The target is endoribonuclease YbeY from Gammaproteobacteria, an enzyme involved in ribosomal RNA maturation. The sequence used may cover just one domain.

Target sequence: MELQYASTETGLPTYEDIYAWIDTTFNVLNRQGPRIPPRETGPHPGPNHRDSDIELTVRIVDEEEIVHLNGRYRGREGPTNVLSFPYRISDLPGVNLLGDIVVCASVVKREAGVQHKELHGHWAHMIVHGTLHLLGFDHLSEAQGAQMESLETVVLAHLGFSDPY

The site spans several strands, a helix and neighbouring loops. The design placed against it is a 71-residue minibinder with three helices.

Starting design: MSKKEEEKLVKLFEFIAEEFKELFKYGDLSESERKIIKKFYRKFVRGFIWFFLLNGSDEVFREFLRKYYRQ

Predicted starting complex, target first:
């Protein structure tokens, strides 16, 4: 995992925090077994071991950058909390780049305040959510959304966080 | 950045990326050497792509999304 701090906000999660949240997401999915989507839609590291070749980037930004990316990538105006950029497989043999997660620190902080959530737990939820997107989960339908929210809740519970929903 | 400068940088990226692939395919590399080279390749590819995601033309941005990111 690579972590890029590109924000002026304080109270940002550490590398160790983010690593633990992502690692727990993989461990929960490995215990769920091969019936977990998205074997058809995304890159899958080997499900039976911790793969040190699994690489992703987390970039923590402020509103200006995420507004720019949201506009160019999604065709949407304004800021968002998380954008996920899942990679296509076209790398060196044995290199598994899952993709990039971009998180807007000011949006996360504002949401935690407005929703009366503990800030650290809201960060964990955003990172878990972005990681599941890189793995091919989505919420385009109610059923897919319910599945994704169920996985997020399980991962957060393993991390000691309350149900975010 | 001008279109001509942008084209030169893309060509440089493609040349370097091909050299990594050749080294990995035909090089007599140990497991530790493969691991180190994979790390450099990852940083090189991501650094280059992110430069263009932030600073490149809309055409290059969309090209890199199609080439390196799934929809």
């Amino acid at each position: 995992m690579e972590l890029q701090y590109a924000s002026t906000e304080t109270g940002l999660p550490t590398y160790e925090d983010i690593y633990a949240w992502i690692d727990t997401t993989f461990n929960v999915l490995n215990r769920q077994g091969p019936r977990i989507p998205p074997r058809e839609t995304g890159p899958h590291p080997g499900p039976n071991h911790r793969d040190s070749d699994i690489e992703l980037t987390v970039r923590i930004v402020d509103e200006e950058e995420i507004v720019h990316l949201n506009g160019r990538y999604r065709g949407r105006e304004g800021p968002t909390n998380v954008l996920s950029f899942p990679y296509r497989i076209s790398d060196l043999p044995g290199v598994n780049l899952l993709g990039d997660i971009v998180v807007c620190a000011s949006v996360v902080k504002r949401e935690a305040g407005v929703q009366h959530k503990e800030l650290h737990g809201h960060w964990a939820h955003m990172i878990v959510h972005g990681t599941l997107h890189l793995l091919g989960f989505d919420h385009l339908s109610e059923a897919q959304g319910a599945q994704m929210e169920s996985l997020e809740t399980v991962v957060l519970a393993h991390l000691g966080f309350s149900d975010p929903y | 950045m001008s279109k001509k400068e942008e084209e030169k940088l893309v060509k440089l990226f493609e040349f370097i990326a091909e050299e990594f692939k050749e080294l990995f395919k035909y090089g007599d590399l140990s497991e530790s050497e493969r691991k180190i080279i994979k790390k450099f390749y990852r940083k090189f590819v991501r650094g280059f792509i992110w430069f263009f995601l932030l600073n490149g033309s809309d055409e290059v941005f969309r090209e890199f999304l199609r080439k390196y990111y799934r929809q």

The target's helix presents E65, H68, L69, R72 and Y73, while F85 leads from a strand into a long loop running from Y87 through L97. All structures and binding outcomes here come from computation, not experiment. Each variant mutates the reference, meaning the best binder so far.

What is the net effect on binding of L65K, in the binder's third helix, where leucine rests against target Y73 and F85? A predicted gain, and the variant becomes the reference. Lysine gives up F85 but stays against Y73 and hydrogen-bonds to its backbone. A long chain with a polar tip probably suits this spot because it can do both.

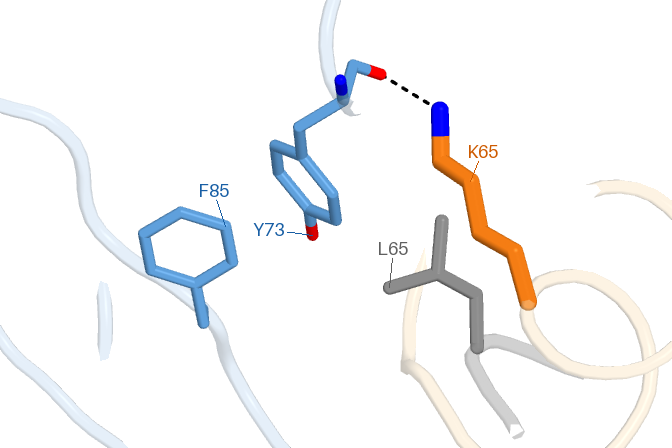
L65K with target Y73 and F85, showing the old side chain in gray, the new one in orange and target residues in blue. In every panel, a dashed line is a polar contact in that particular model; a bond that most other predictions lack is treated as absent in the text.

Are F24Y and K38M bad news for binding? Binder F24, in the first helix, lies on target L92 and P93, while binder K38, in the second, touches target V95 and bonds to the P93 backbone. Yes, predicted binding weakens. Tyrosine keeps the packing and bonds to P93, whereas methionine touches L92 and V95 but loses that bond. Neither can be blamed alone.

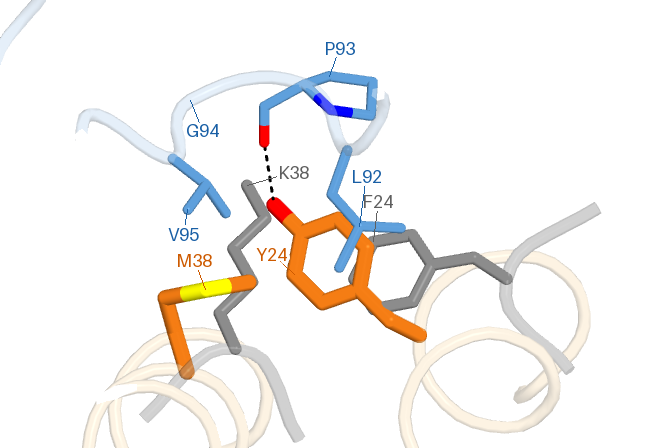
K38M and F24Y with target L92, P93, G94 and V95.

If D58W were built, replacing a third-helix salt bridge to target R72, would it beat the reference? Probably not; they are predicted to be even. Tryptophan only grazes R72, so the bridge seems dispensable, although new hydrogen bonds elsewhere may compensate.

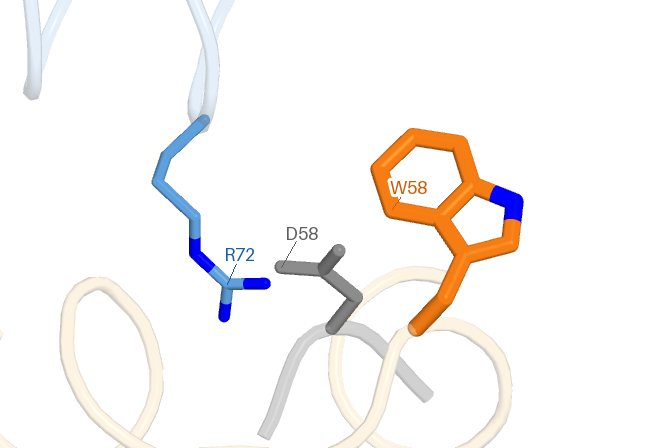
D58W with target R72.

Is the variant with F20L and L53I worse at binding? Binder F20 brushes target L92, while binder L53, in the second helix, contacts target L69 and F85 and bonds to R72 through its backbone. Yes, it is predicted to be worse. The new L20 makes no lasting contact, and I53 keeps F85 and R72 but loses L69. Isoleucine's earlier branching may fit less well, though either mutation could be responsible.

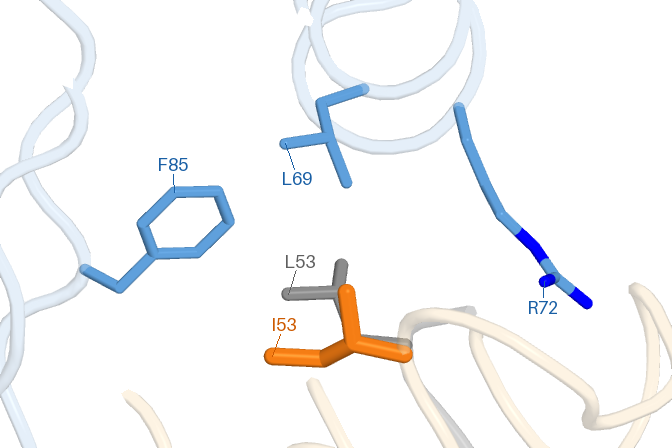
L53I with target L69, R72 and F85.

What is the net effect of K38R, L53E, G56A and R70L? Binder K38 meets target P93 and V95, and binder L53 meets L69, F85 and R72. In the binder's loops, G56 makes a backbone bond to target R72, and R70 bonds to T41 and lies along P86 to R88. The prediction is a net loss. Binder R38 adds target G94, A56 keeps its bond, and L70 trades T41 and Y87 for R39. Binder E53 loses target L69 and brings a negative charge near D100, a plausible but unproven cause.

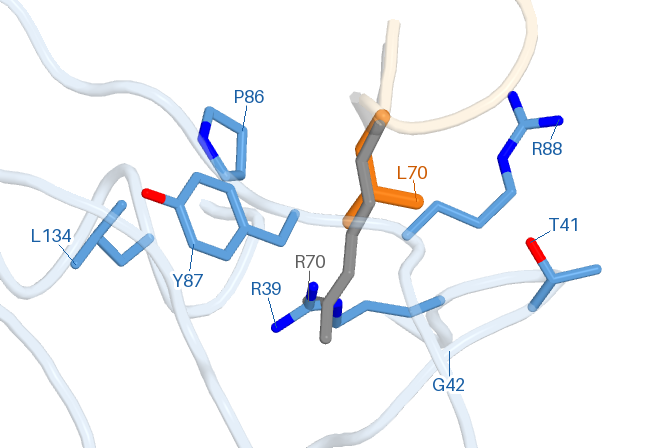
R70L with target R39, T41, P86, Y87 and R88.

Is L53A alone bad news, given that leucine's side chain sits on target L69 and F85? Yes, the model expects weaker binding. Alanine retains only the backbone bond to target R72, which suggests that filling this hydrophobic patch matters.

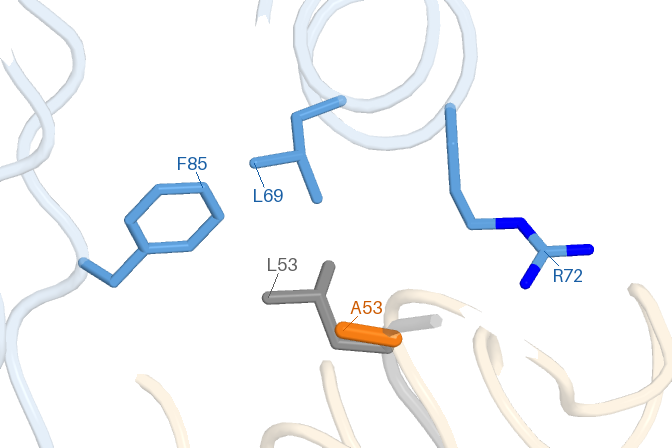
L53A with target L69, R72 and F85.

Would G56A and R70L by themselves beat the reference, where glycine bonds to target R72 and arginine meets T41 and P86 to R88? Most likely, yes: the predicted gain is large, and both are carried forward. Alanine keeps the R72 bond and may stiffen the binder's loop. Leucine keeps a backbone bond to target P86 and nestles against R39, P86 and R88, perhaps helped by removing a positive charge near two arginines. The pair shares the credit, and the earlier four-mutation loss now points to K38R, L53E or both.

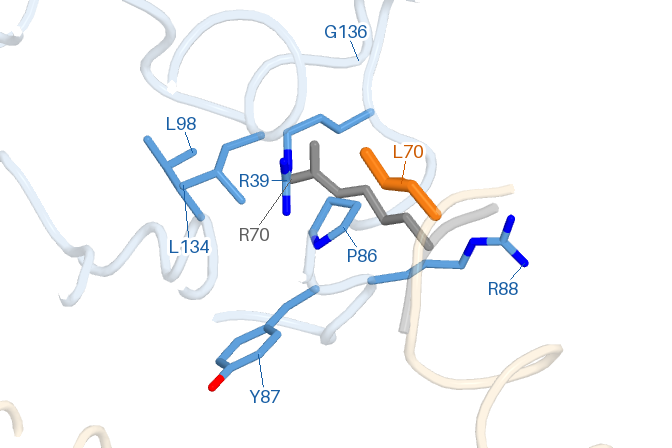
R70L with target R39, P86, Y87 and R88.

Is Y69I worse than the reference, whose tyrosine near the binder's tail touches target Y73, F85 and Y87? Yes, far worse in the prediction. Isoleucine reaches Y73 and P86 but loses F85 and Y87. A broad ring is probably needed to span this aromatic cluster.

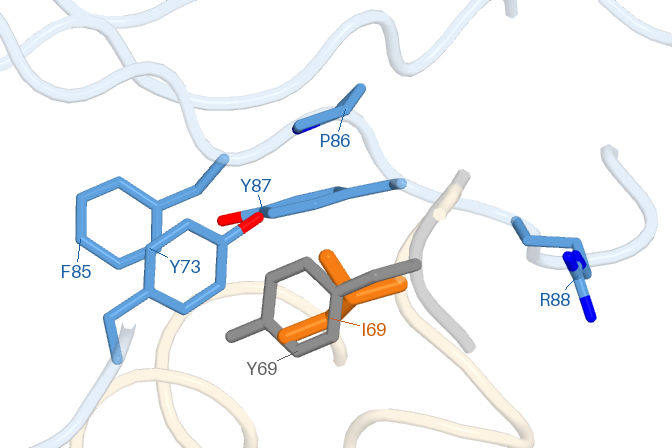
Y69I with target Y73, F85, P86, Y87 and R88.

What does R66K do overall, at a third-helix residue whose backbone bonds to target R88? It has no net effect on predicted binding. Lysine keeps both the charge and the bond, so the variant is set aside with little changed.

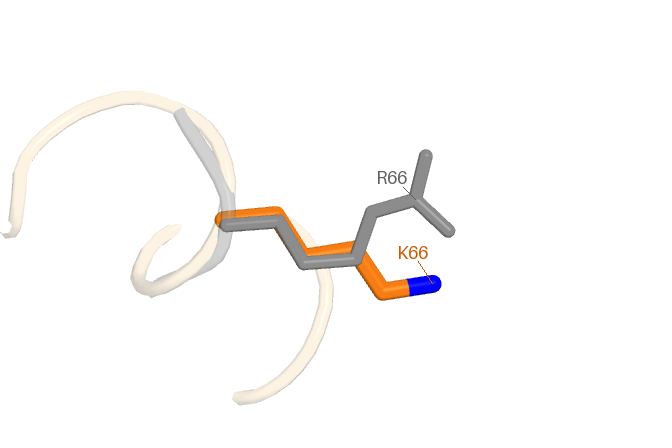
R66K, with no target residue near enough to draw.

Do F61Y and L70V spell trouble? Binder F61, in the third helix, lies on target R72 and Y73, and binder L70 on R39, P86 and R88. Yes, computed binding declines. Tyrosine loses target Y73 and the shorter valine loses R39, so thinner packing at either spot could explain it.

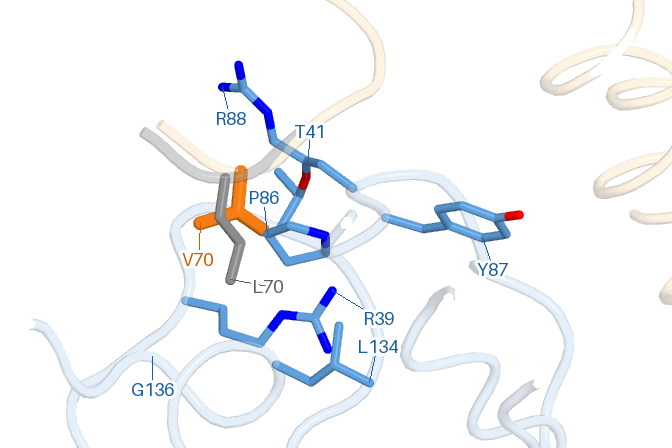
L70V with target R39, P86, Y87 and R88.

Would a variant with K38R, L53V, F61L and L70P outdo the reference? Binder K38 touches target V95; L53 covers L69, Y73 and F85; F61 meets R72 and Y73; and L70 meets R39, P86 and R88. Probably not; it is predicted to fall far short. Binder R38 gains target P93 and G94, but V53 keeps only its backbone bond, L61 only R72 and P70 only R88. Proline lacks an amide hydrogen, which likely explains the lost backbone bond to target P86, though no single loss can be charged with the result.

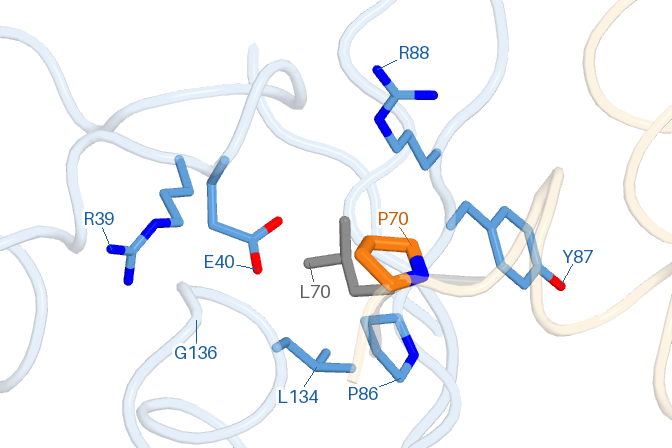
L70P with target R39, P86, Y87 and R88.

Is binding worse with K38Q, I49M, L54K and L70I? In the second helix, binder K38 touches target V95, I49 rests on Y87 and I89, and L54 skims H68, L69 and R72; the tail's L70 meets R39, P86 and R88. No, predicted binding is better, and all four join the reference. Binder Q38 bonds to the target's P93 backbone, M49 keeps the same partners, and I70 exchanges R39 for Y87. Binder K54 forms a salt bridge with target E65 and a backbone bond to H68, despite nearing the positive R59. The added polar contacts may help, but their contributions cannot be separated.

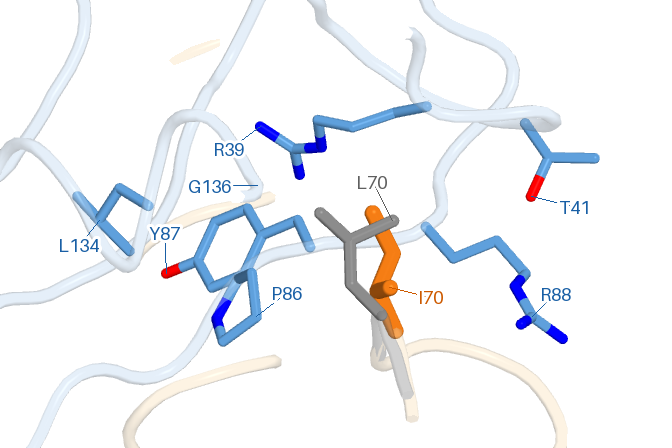
L70I with target R39, P86, Y87 and R88.

What is the net effect of L53V and Y68F, where leucine packs against target L69 and F85, and the third-helix tyrosine bonds to R88 backbone to backbone? A predicted loss. Phenylalanine preserves its bond, while valine loses both packing partners. As with alanine, a side chain too short for the patch is the likely cause.

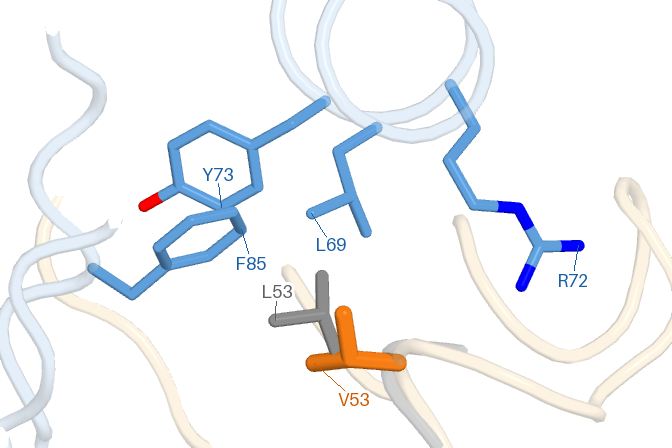
L53V with target L69, R72, Y73 and F85.

Is Y41E bad news, at a second-helix tyrosine that bonds to target D91 and lies against D91, L92 and V95? Yes, the predicted loss is large. Glutamate retains only V95, and binder F20 and F24 also lose target L92. The ring probably organizes the packing around this loop, and an acid is a poor partner for target D91.

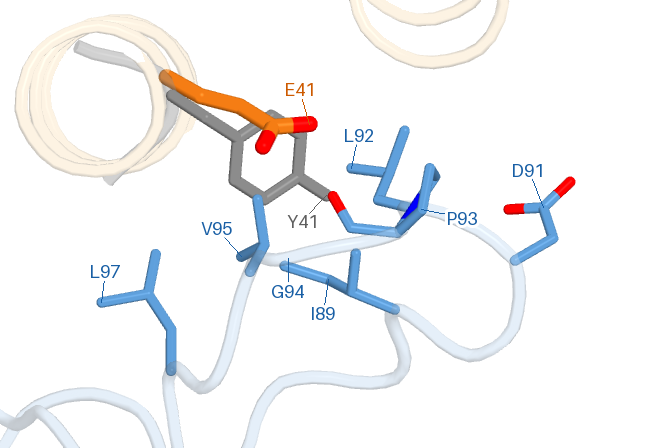
Y41E with target D91, L92 and V95.

Would A17L and K21F, both in the first helix, beat the reference? Alanine has no stable target contact, and lysine bonds to the backbone of target S90. Probably not; the model puts them level. Leucine still makes no lasting contact, while phenylalanine lies along target S90, D91 and L92, perhaps trading a hydrogen bond for packing of similar value.

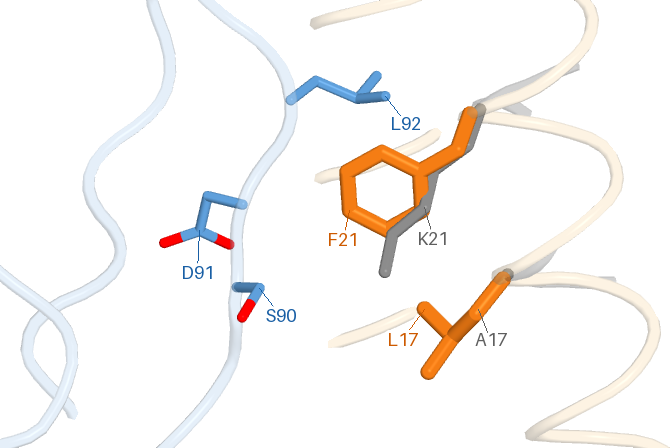
K21F and A17L with target S90, D91 and L92.

Is the variant with K21E, L53A, S57R and Q71R the poorer binder? Binder K21 bonds to target S90, L53 packs against L69 and F85, and the loop residues S57 and Q71 graze R72 and R88, respectively. Yes, it is predicted to be much poorer. Both new arginines remain marginal, E21 swaps its bond for contact with target L92, and binder Y41 loses D91. Alanine again vacates the hydrophobic patch, which probably accounts for part of the decline.

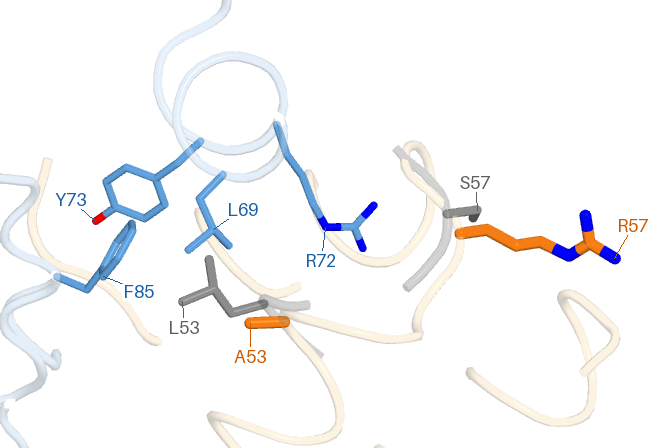
L53A and S57R with target L69, R72, Y73 and F85.

What is the overall effect of R66E, where arginine now only skims target R88? Essentially none is predicted. Glutamate makes a backbone bond to R88. With both lysine and glutamate tolerated, this side chain's charge appears to matter little.

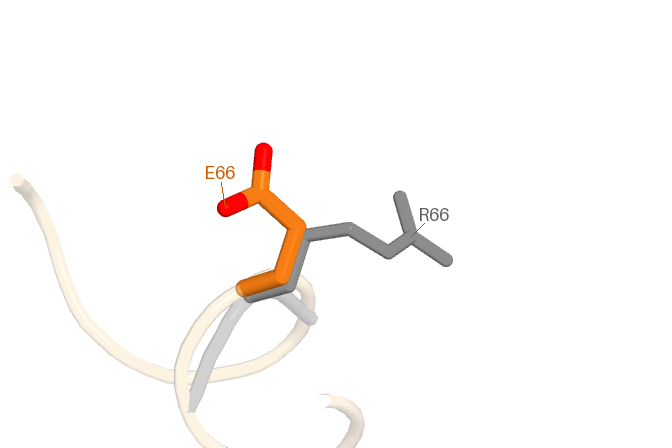
R66E, with no target residue close enough to show.

Is Y68F alone bad news, given tyrosine's backbone bond to target R88? No, the prediction is neither good nor bad. The bond survives without the hydroxyl, which strengthens the case that L53V caused the loss when the two were paired.

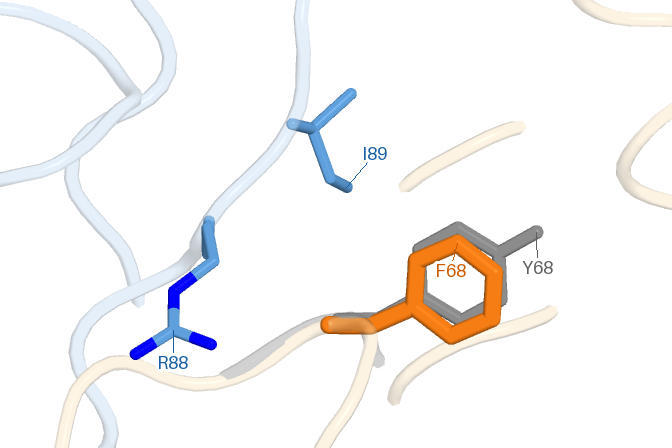
Y68F with target R88 and I89.

Would K25E with Y68F beat the reference, where the first-helix lysine has no persistent target contact and tyrosine bonds to target R88? Probably not; predicted binding is about equal. Glutamate also stays clear of the target and phenylalanine keeps the backbone bond, so neither seems to disturb anything important.

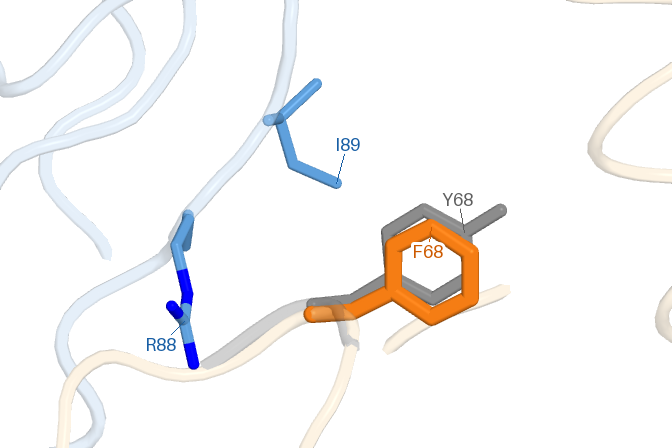
Y68F with target R88 and I89.

The best design overall carries K38Q, I49M, L54K, G56A, L65K and R70I. It is predicted to bind far better than the starting design, with a confidently modelled interface.

Final design: MSKKEEEKLVKLFEFIAEEFKELFKYGDLSESERKIIQKFYRKFVRGFMWFFLKNASDEVFREFKRKYYIQ

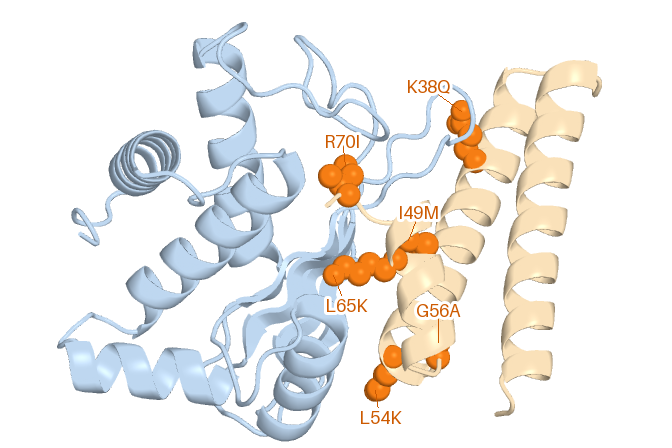
The final complex, with the target in pale blue, the binder in pale orange and side chains that differ from the start as orange spheres.

What does this target want from a binder? The predictions most clearly favor tyrosine at binder position 41, against target D91, L92 and V95; leucine at 53, on target L69 and F85; and tyrosine at 69, across target Y73, F85 and Y87. They also favor lysine over leucine at 65, where it can reach the backbone of target Y73.

On evidence from combined mutations, they favor leucine or isoleucine at binder position 70 with its backbone bond to target P86 intact, alanine at 56, phenylalanine at 61, and Q38, M49 and K54 as a group. Binder R42 and R46 form salt bridges with target E55 and E2, and binder W50 packs against R59, L69 and V102, but these three are untested. Binder positions 17, 25, 58, 66 and 68 tolerate the substitutions tried.

The predictions argue against shortening binder L53, replacing the ring at 41 with an acid or the ring at 69 with isoleucine, and, less certainly, placing an acid at 53 or proline at 70.